The target is gamma-aminobutyric acid receptor-associated protein (GABARAP).

Target sequence: MKWLYKEEHPFEKRRQEGEKIRKKYPDRVPVIVEKAAKARIGDLDKKKYLVPSDLTVGQFYFLIRKRIQLRPEDALFFFVNNVIPPTSATMGQLYQDHHEEDFFLYIAYSDESVYGA

Starting nanobody, numbered sequentially along the chain: QVQLVETGGGLVQTGGSLRLSCKASGRTSDLILAGWFRQAPGKERDFVAKIFLRDGITTYADSVKGRFTISRDNASNMVYLLMNNLKPEDTAVYYCAATALPTLDSEEPSDYDYWGQGTQVTVSS

The predicted pose of the binder on its target:
Amino acid sequence: MKWLYKEEHPFEKRRQEGEKIRKKYPDRVPVIVEKAAKARIGDLDKKKYLVPSDLTVGQFYFLIRKRIQLRPEDALFFFVNNVIPPTSATMGQLYQDHHEEDFFLYIAYSDESVYGA
Amino acid sequence: QVQLVETGGGLVQTGGSLRLSCKASGRTSDLILAGWFRQAPGKERDFVAKIFLRDGITTYADSVKGRFTISRDNASNMVYLLMNNLKPEDTAVYYCAATALPTLDSEEPSDYDYWGQGTQVTVSS
Repeated sequence: MKWLYKEEHPFEKRRQEGEKIRKKYPDRVPVIVEKAAKARIGDLDKKKYLVPSDLTVGQFYFLIRKRIQLRPEDALFFFVNNVIPPTSATMGQLYQDHHEEDFFLYIAYSDESVYGA
Repeated sequence: QVQLVETGGGLVQTGGSLRLSCKASGRTSDLILAGWFRQAPGKERDFVAKIFLRDGITTYADSVKGRFTISRDNASNMVYLLMNNLKPEDTAVYYCAATALPTLDSEEPSDYDYWGQGTQVTVSS
């Protein structure tokens, strides 16, 4: 996926920011959330989030649905490294397993269950 | 649903003090971050202070550091703003705000989901 956050911010700046955030807030994880390129779904006005480590992926999913203002019938899927994460995992576990070298976790969202569709 | 209600505003002389209170009611257990904003006449709504409700970590706007203190009492669902050494430029409507999904900076009004109706603070010379 082509991340707008990475295009707008050089790696060293992202790494410095991510490292600082992890030090300042050890029980929270910094997350970048962006719409998948071809997704037909509402935009988020913000892409950088600071979430509690013990928040589940399912709880985070619900909060993002509210921010996009999705109706109950509207589909929403998350992708981390092109794979749909389990909803029972915590954001802390997802971060530990999938954060990038800049100390951010990157999550794409789409209205379709197949990444890149 | 979360409702926020501010109290404690009023008229105070330069150098004086006020304590603002914000009572949260409804589904408050999901709230992660609370803050205060203010809007002076003819200006945009500006960040004043924020507090993470679980661990109490605070952040202040430069213009109020050392004079204002944000605090919370989770048992009563209260957030406070103690304002000391008030100046005429502190005159504004003060708003309490809260969110269940903090952004990284959390210093813009669009970062907050719930808002109070505001309380007027007027600092006279």

All structures and changes in binding here are predictions, not measurements.

## Design 1: Phe52 to Tyr

Binder Phe52, in CDR2, rests against target Tyr25, Arg28 and Leu50. With Tyr in its place, the design ranks better and becomes the running best. The new ring keeps Tyr25 and Arg28 but leaves Leu50. Its hydroxyl may suit this partly polar patch, though no new contact explains the gain.

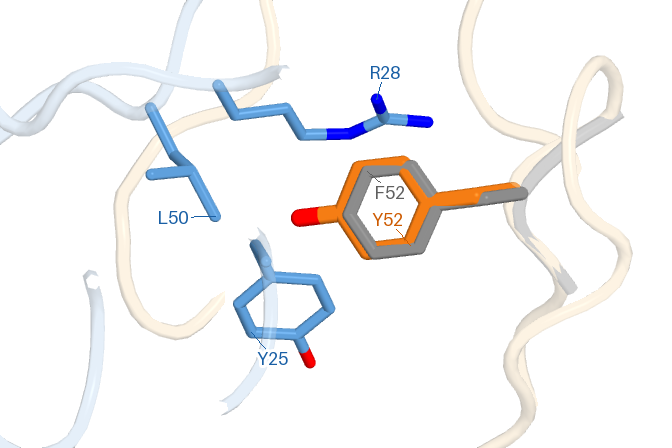
Phe52 to Tyr, with the old side chain gray, the new one orange, and target Tyr25, Arg28 and Leu50 blue. Dashes in these pictures mark polar contacts in a single prediction; a bond that most other predictions lack is treated as absent in the text.

## Design 2: Tyr52 to Glu

Glu replaces the ring that lies against target Tyr25 and Arg28. The predicted loss is large. Glu52 forms a salt bridge with Arg28, but binder Asp55 loses its own, while binder Ile57 and Leu104 come away from target Tyr25 and Leu50, respectively. A charge pair apparently cannot replace the ring's packing.

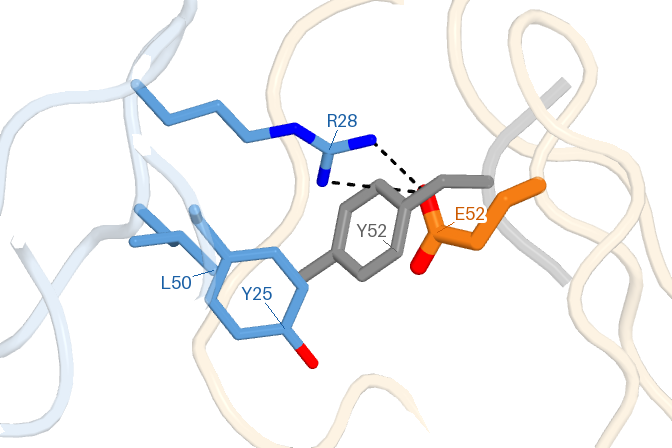
Tyr52 to Glu beside target Tyr25, Arg28 and Leu50.

## Design 3: Arg54 to Lys

Binder Arg54, in CDR2, forms a salt bridge with target Asp54. The Lys version ranks about the same, so Arg stays. Lys makes the same bridge, suggesting that either positive side chain serves.

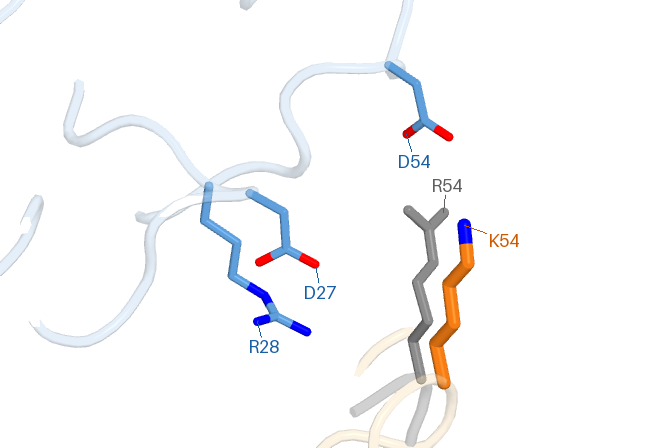
Arg54 to Lys near target Asp27, Arg28 and Asp54.

## Design 4: Ile32 to Met, Leu104 to Ile

Binder Ile32, in CDR1, touches target Pro52. Leu104, in CDR3, contacts target Glu17, Ile21, Lys48 and Leu50, with a backbone hydrogen bond to Lys48.

The pair gives a predicted gain, and both edits carry forward. Met32 still touches Pro52. Ile104 leaves Glu17, keeps the rest and adds target Pro30, Tyr49 and Phe104. Binder Thr99 and Asp113 lose their bonds to target Arg67, while binder Asp55 escapes the like charge of target Asp27. Fuller hydrophobic packing may help, but neither edit can be credited alone.

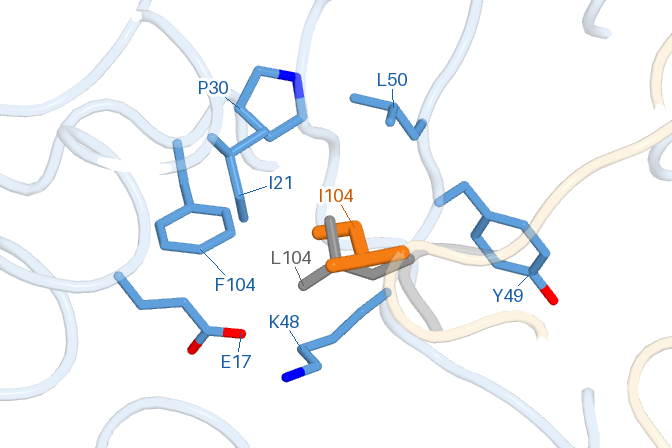
Leu104 to Ile among target Ile21, Pro30, Tyr49, Leu50 and Phe104.

## Design 5: Leu101 to Ile, Thr103 to Asn, Ser110 to Asp

All three sit in CDR3. Leu101 nestles among target Tyr49, Phe60, Leu63 and Arg67, with a backbone hydrogen bond to Arg67. Thr103 touches target Lys46 and Tyr49, and Ser110 hydrogen-bonds to Lys46.

This design ranks far worse than the running best. It yields no reliable binding pose, so contacts cannot show which edit is responsible.

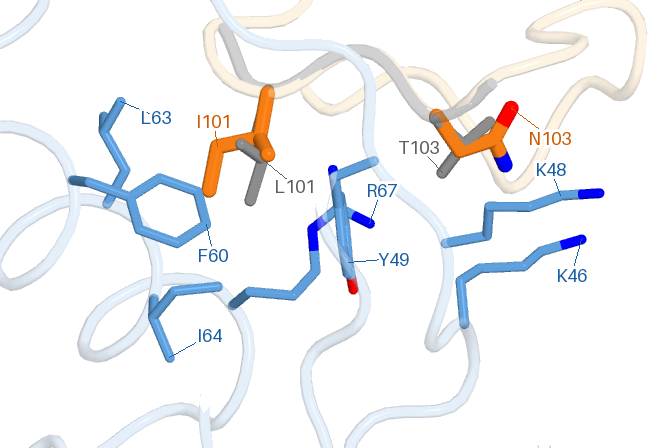
Leu101 to Ile and Thr103 to Asn, with target Lys46, Tyr49, Phe60, Leu63 and Arg67.

## Design 6: Leu101 to Ala

This edit trims the side chain lying among target Tyr49, Phe60, Leu63 and Arg67 to a methyl group. A large predicted loss follows, and the nanobody cannot be placed with confidence. Since nothing else changes, Leu101 looks like an anchor, probably filling a hydrophobic pocket that Ala leaves empty.

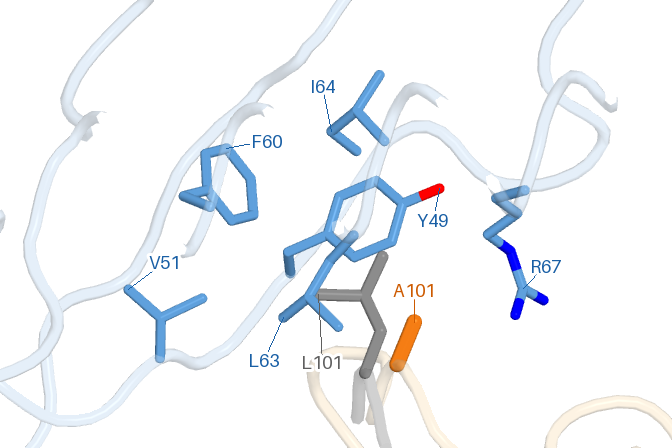
Leu101 to Ala amid target Tyr49, Phe60, Leu63 and Arg67.

## Design 7: Arg54 to Lys, Leu101 to Ile, Asp111 to Leu

In the running best, Arg54 contacts target Pro52 and Asp54, Leu101 occupies its pocket, and CDR3's Asp111 forms a salt bridge with target Lys46.

The combination ranks far worse, with no trustworthy pose. Lys54 alone is neutral in design 3, which points toward the other edits. Ile branches close to the backbone and may fit the pocket poorly, while Leu111 cannot pair with a charge.

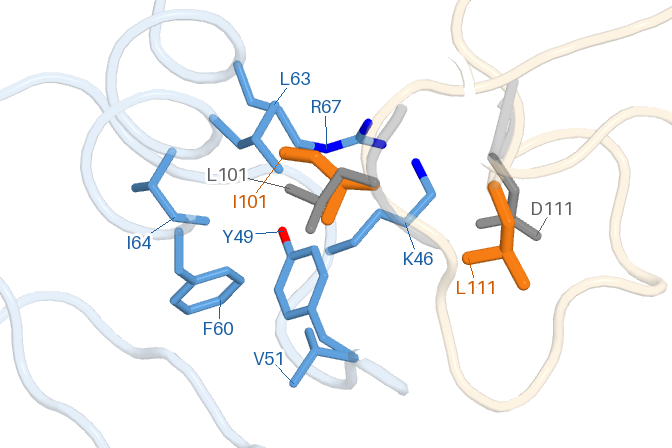
Leu101 to Ile and Asp111 to Leu, with target Lys46, Tyr49, Phe60 and Leu63.

## Design 8: Glu108 to Tyr, Ser110 to Asp

By now CDR3's Glu108 only grazes target Lys46, to which Ser110 hydrogen-bonds. Changing both brings a predicted loss. Asp110 gains a salt bridge with Lys46, but Tyr108 finds no lasting partner. Binder Ile104 also loses target Leu50, and binder Tyr114 loses a hydrogen bond to target Lys66. The new bridge may add little because binder Asp111 already pairs with Lys46.

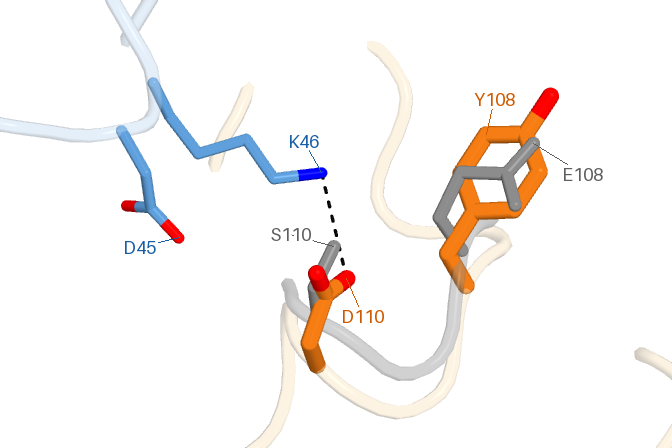
Glu108 to Tyr and Ser110 to Asp near target Asp45 and Lys46.

## Design 9: Tyr52 to His, Asp105 to Trp

Tyr52 leans on target Tyr25 and Arg28, while CDR3's Asp105 sits near the like-charged target Glu17. The edited design ranks far worse. Trp105 hydrogen-bonds to Glu17, but His52 keeps only Tyr25, and binder Ile104 loses target Phe104. Lost packing plausibly outweighs any relief from repulsion, although the two edits cannot be separated.

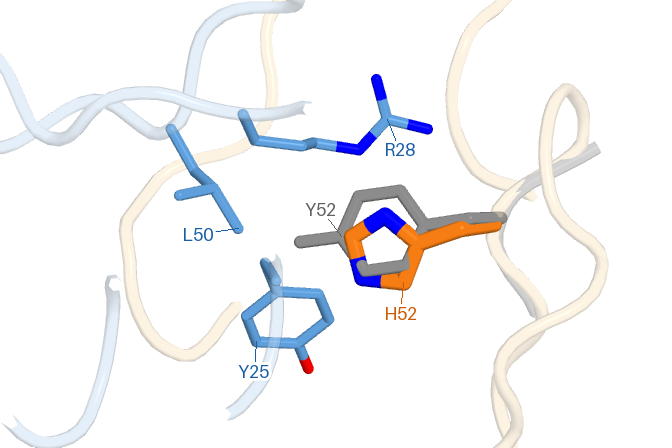
Tyr52 to His beside target Tyr25, Arg28 and Leu50.

## Design 10: Pro102 to Tyr

Pro102, in CDR3, makes a backbone-to-backbone hydrogen bond with target Leu50. Tyr here produces a large predicted loss. It touches Leu50 and hydrogen-bonds to target Arg28, and other CDR3 residues gain contacts with target Leu63 and Arg67. However, the backbone bond to Leu50 disappears, binder Tyr52 loses both its partners, and binder Ile104 leaves target Pro30. The new ring probably competes with Tyr52, and the loop may also miss proline's rigidity.

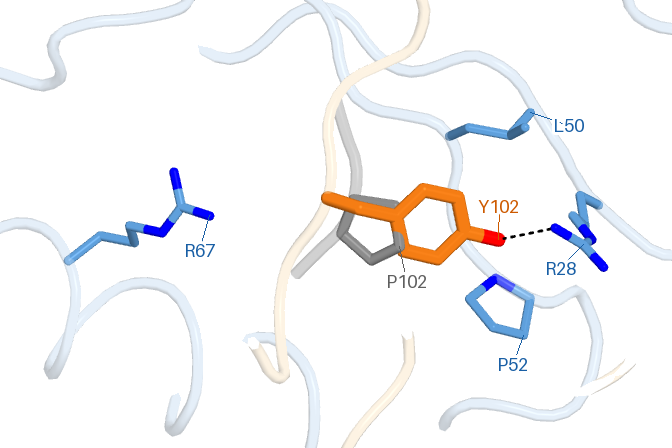
Pro102 to Tyr with target Arg28, Leu50, Pro52 and Arg67.

## Design 11: Thr103 to Val

Thr103 lies against target Lys46 and Tyr49, and Val swaps its hydroxyl for a methyl. The result ranks far worse. Val keeps both contacts, and the only one lost is between binder Ile104 and target Phe104. The hydroxyl may support the loop's shape, but the contacts do not explain so large a drop.

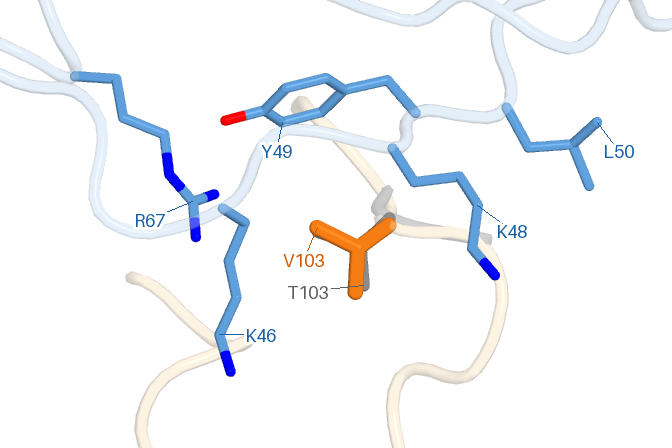
Thr103 to Val alongside target Lys46, Lys48 and Tyr49.

## Design 12: Pro102 to Ile, Ile104 to Trp

Pro102 bonds to the backbone of target Leu50, and Ile104 sits in the pocket around target Ile21, Pro30, Leu50 and Phe104. Together the edits give a large predicted loss.

Both positions keep their backbone bonds, and Trp104 adds a hydrogen bond to target Glu17. It gives up target Tyr49 and Leu50, though Ile102 now touches the latter, and binder Tyr52 loses target Arg28. An oversized ring, the missing proline or both could be responsible.

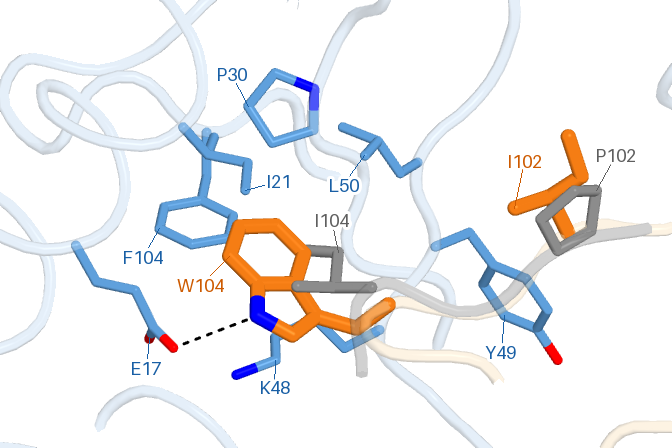
Pro102 to Ile and Ile104 to Trp, with target Glu17, Ile21, Pro30, Leu50 and Phe104.

## Design 13: Leu101 to Val, Pro102 to Tyr, Asp111 to Glu

Leu101 fills the pocket at target Phe60 and Leu63, Pro102 bonds to target Leu50, and Asp111 pairs with target Lys46. This trio ranks far worse, and no dependable pose emerges. Tyr102 is already costly alone, and Val may be too short for the pocket. The effect of Glu111, which keeps the charge, is unknown.

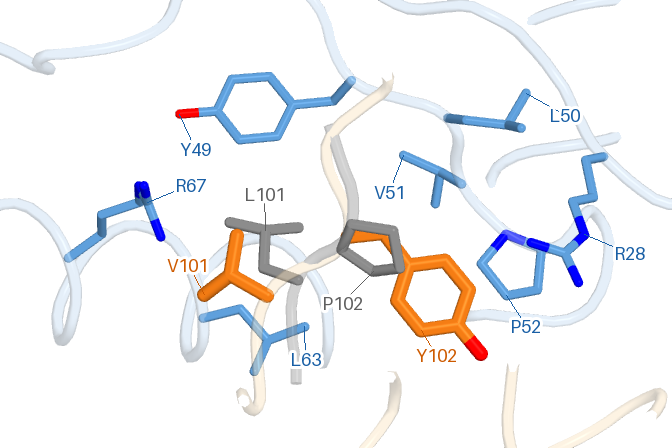
Leu101 to Val and Pro102 to Tyr, with target Arg28, Tyr49, Leu50 and Leu63.

## Design 14: Pro102 to Val, Ile104 to Arg, Ser110 to Arg

Before the edits, Pro102 bonds to target Leu50, Ile104 occupies the pocket at target Ile21, and Ser110 bonds to target Lys46. The predicted loss is large, and the nanobody shifts on the target.

Val102 keeps the backbone bond and Arg110 pairs with target Asp45, but Arg104 makes no stable contact. Binder Tyr52 loses its packing, and binder Arg54 switches from target Asp54 to Asp27. A likely contributor is the cost of burying a charge in a hydrophobic pocket.

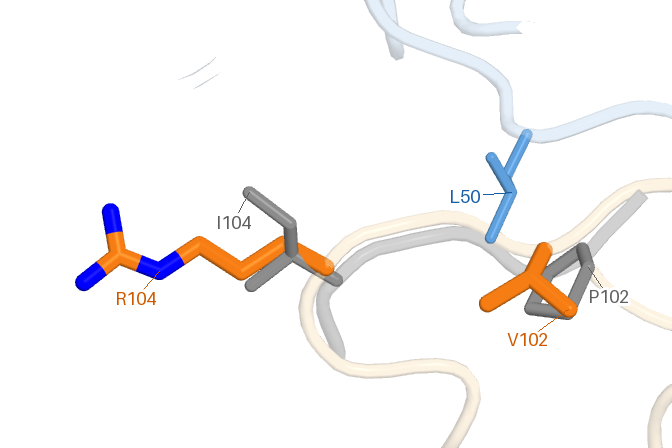
Pro102 to Val and Ile104 to Arg near target Leu50, with the old binder laid onto the new pose.

## Design 15: Tyr52 to Trp, Ala100 to Phe, Ile104 to Leu

Tyr52 contacts target Tyr25 and Arg28, CDR3's Ala100 just brushes target Leu63, and Ile104, in the pocket at target Ile21, reverts to Leu. The design ranks better, so all three edits enter the running best.

Trp52 covers target Arg28 and Leu50, and Phe100 lies against target Lys66 and Arg67. Leu104 trades target Tyr49 for Glu17 and keeps the other pocket contacts. Binder Thr99 and Asp113 regain their bonds to Arg67, and Lys66 pairs with binder Asp30 while losing binder Tyr114. Broad rings may suit the long Lys and Arg side chains, but no edit's share is isolated.

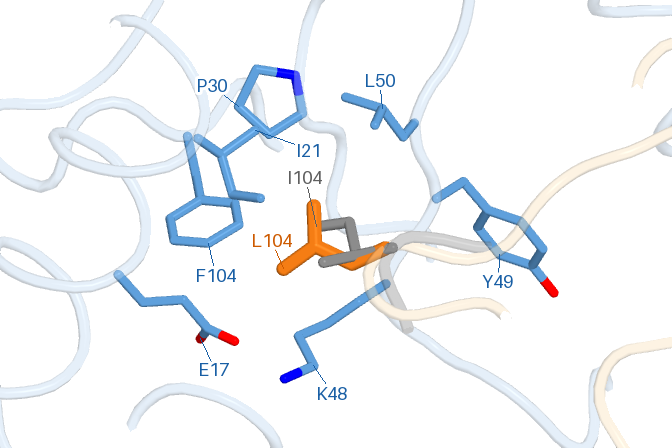
Ile104 to Leu among target Glu17, Ile21, Pro30, Leu50 and Phe104.

## Design 16: Trp52 to Leu, Leu104 to Ile, Asp111 to Gln

Trp52 rests on target Arg28 and Leu50, Leu104 fills its pocket, and Asp111 pairs with target Lys46. Against the new running best, this is a large predicted loss.

Leu52 touches target Tyr25 and Arg28, but neither it nor Ile104 reaches Leu50. Gln111 meets Lys46 without a salt bridge, and binder Ser110 loses its hydrogen bond there. Since Ile104 is tolerated earlier, the missing ring and charge seem likelier causes.

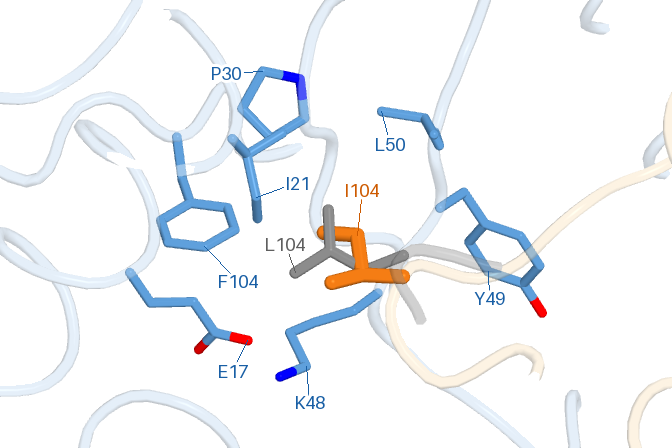
Leu104 to Ile with target Ile21, Pro30, Tyr49, Leu50 and Phe104.

## Design 17: Thr103 to Leu

A larger, nonpolar side chain replaces the Thr beside target Lys46 and Tyr49. It ranks far worse. Leu103 keeps both contacts and its neighbors gain some packing, but binder Leu101 loses target Leu63, Met32 loses target Pro52, and Thr99 loses target Arg67. Because the similarly sized Val also does poorly here, the missing hydroxyl is a more consistent explanation than bulk.

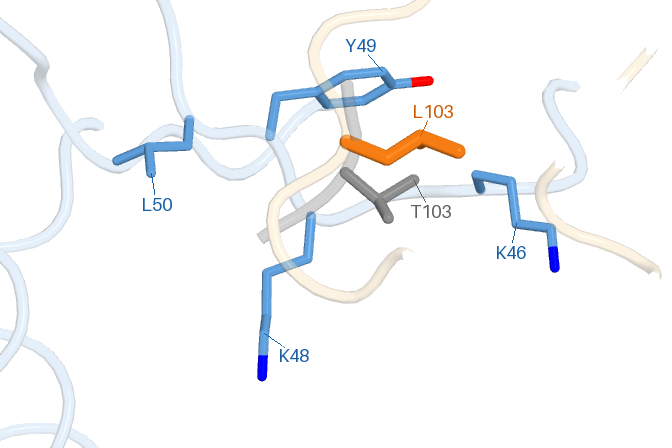
Thr103 to Leu alongside target Lys46, Lys48, Tyr49 and Leu50.

## What the predictions favor

Design 15 is the overall best and ranks far better than the start. Its net edits are Ile32 to Met, Phe52 to Trp and Ala100 to Phe, and its interface is confidently predicted.

Final sequence: QVQLVETGGGLVQTGGSLRLSCKASGRTSDLMLAGWFRQAPGKERDFVAKIWLRDGITTYADSVKGRFTISRDNASNMVYLLMNNLKPEDTAVYYCAATFLPTLDSEEPSDYDYWGQGTQVTVSS

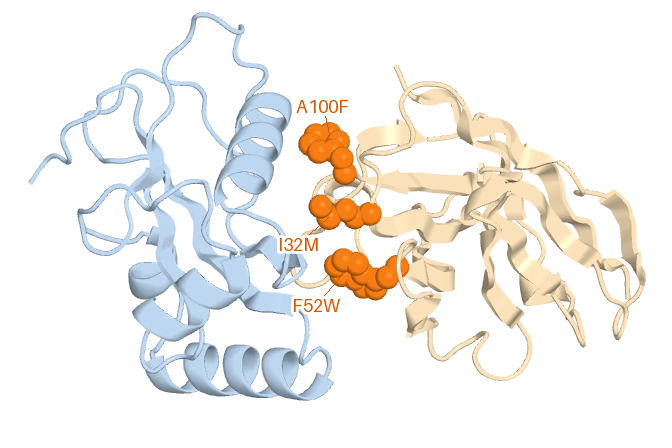
The whole final complex, with the target pale blue, the binder pale orange and side chains that differ from the start as orange spheres.

The predictions favor a CDR3 that bonds to the backbone of target Lys48 and Leu50 while filling two hydrophobic pockets. On the binder, that means Leu at 101, Pro at 102, Thr at 103, and Leu or Ile at 104.

Around this core, they favor a large aromatic at binder position 52 against target Arg28, Arg or Lys at 54 facing target Asp54, and Ser110 and Asp111 facing target Lys46. Binder Met32 and Phe100 belong to improved designs, though neither is tested alone.

They argue against shrinking Leu101, replacing Pro102 or making Thr103 nonpolar. Designs with Ile at 101, Trp or Arg at 104, or Glu, His or Leu at 52 also rank far worse, mostly alongside other edits. A new salt bridge or hydrogen bond is not expected to pay for disturbed packing on this target.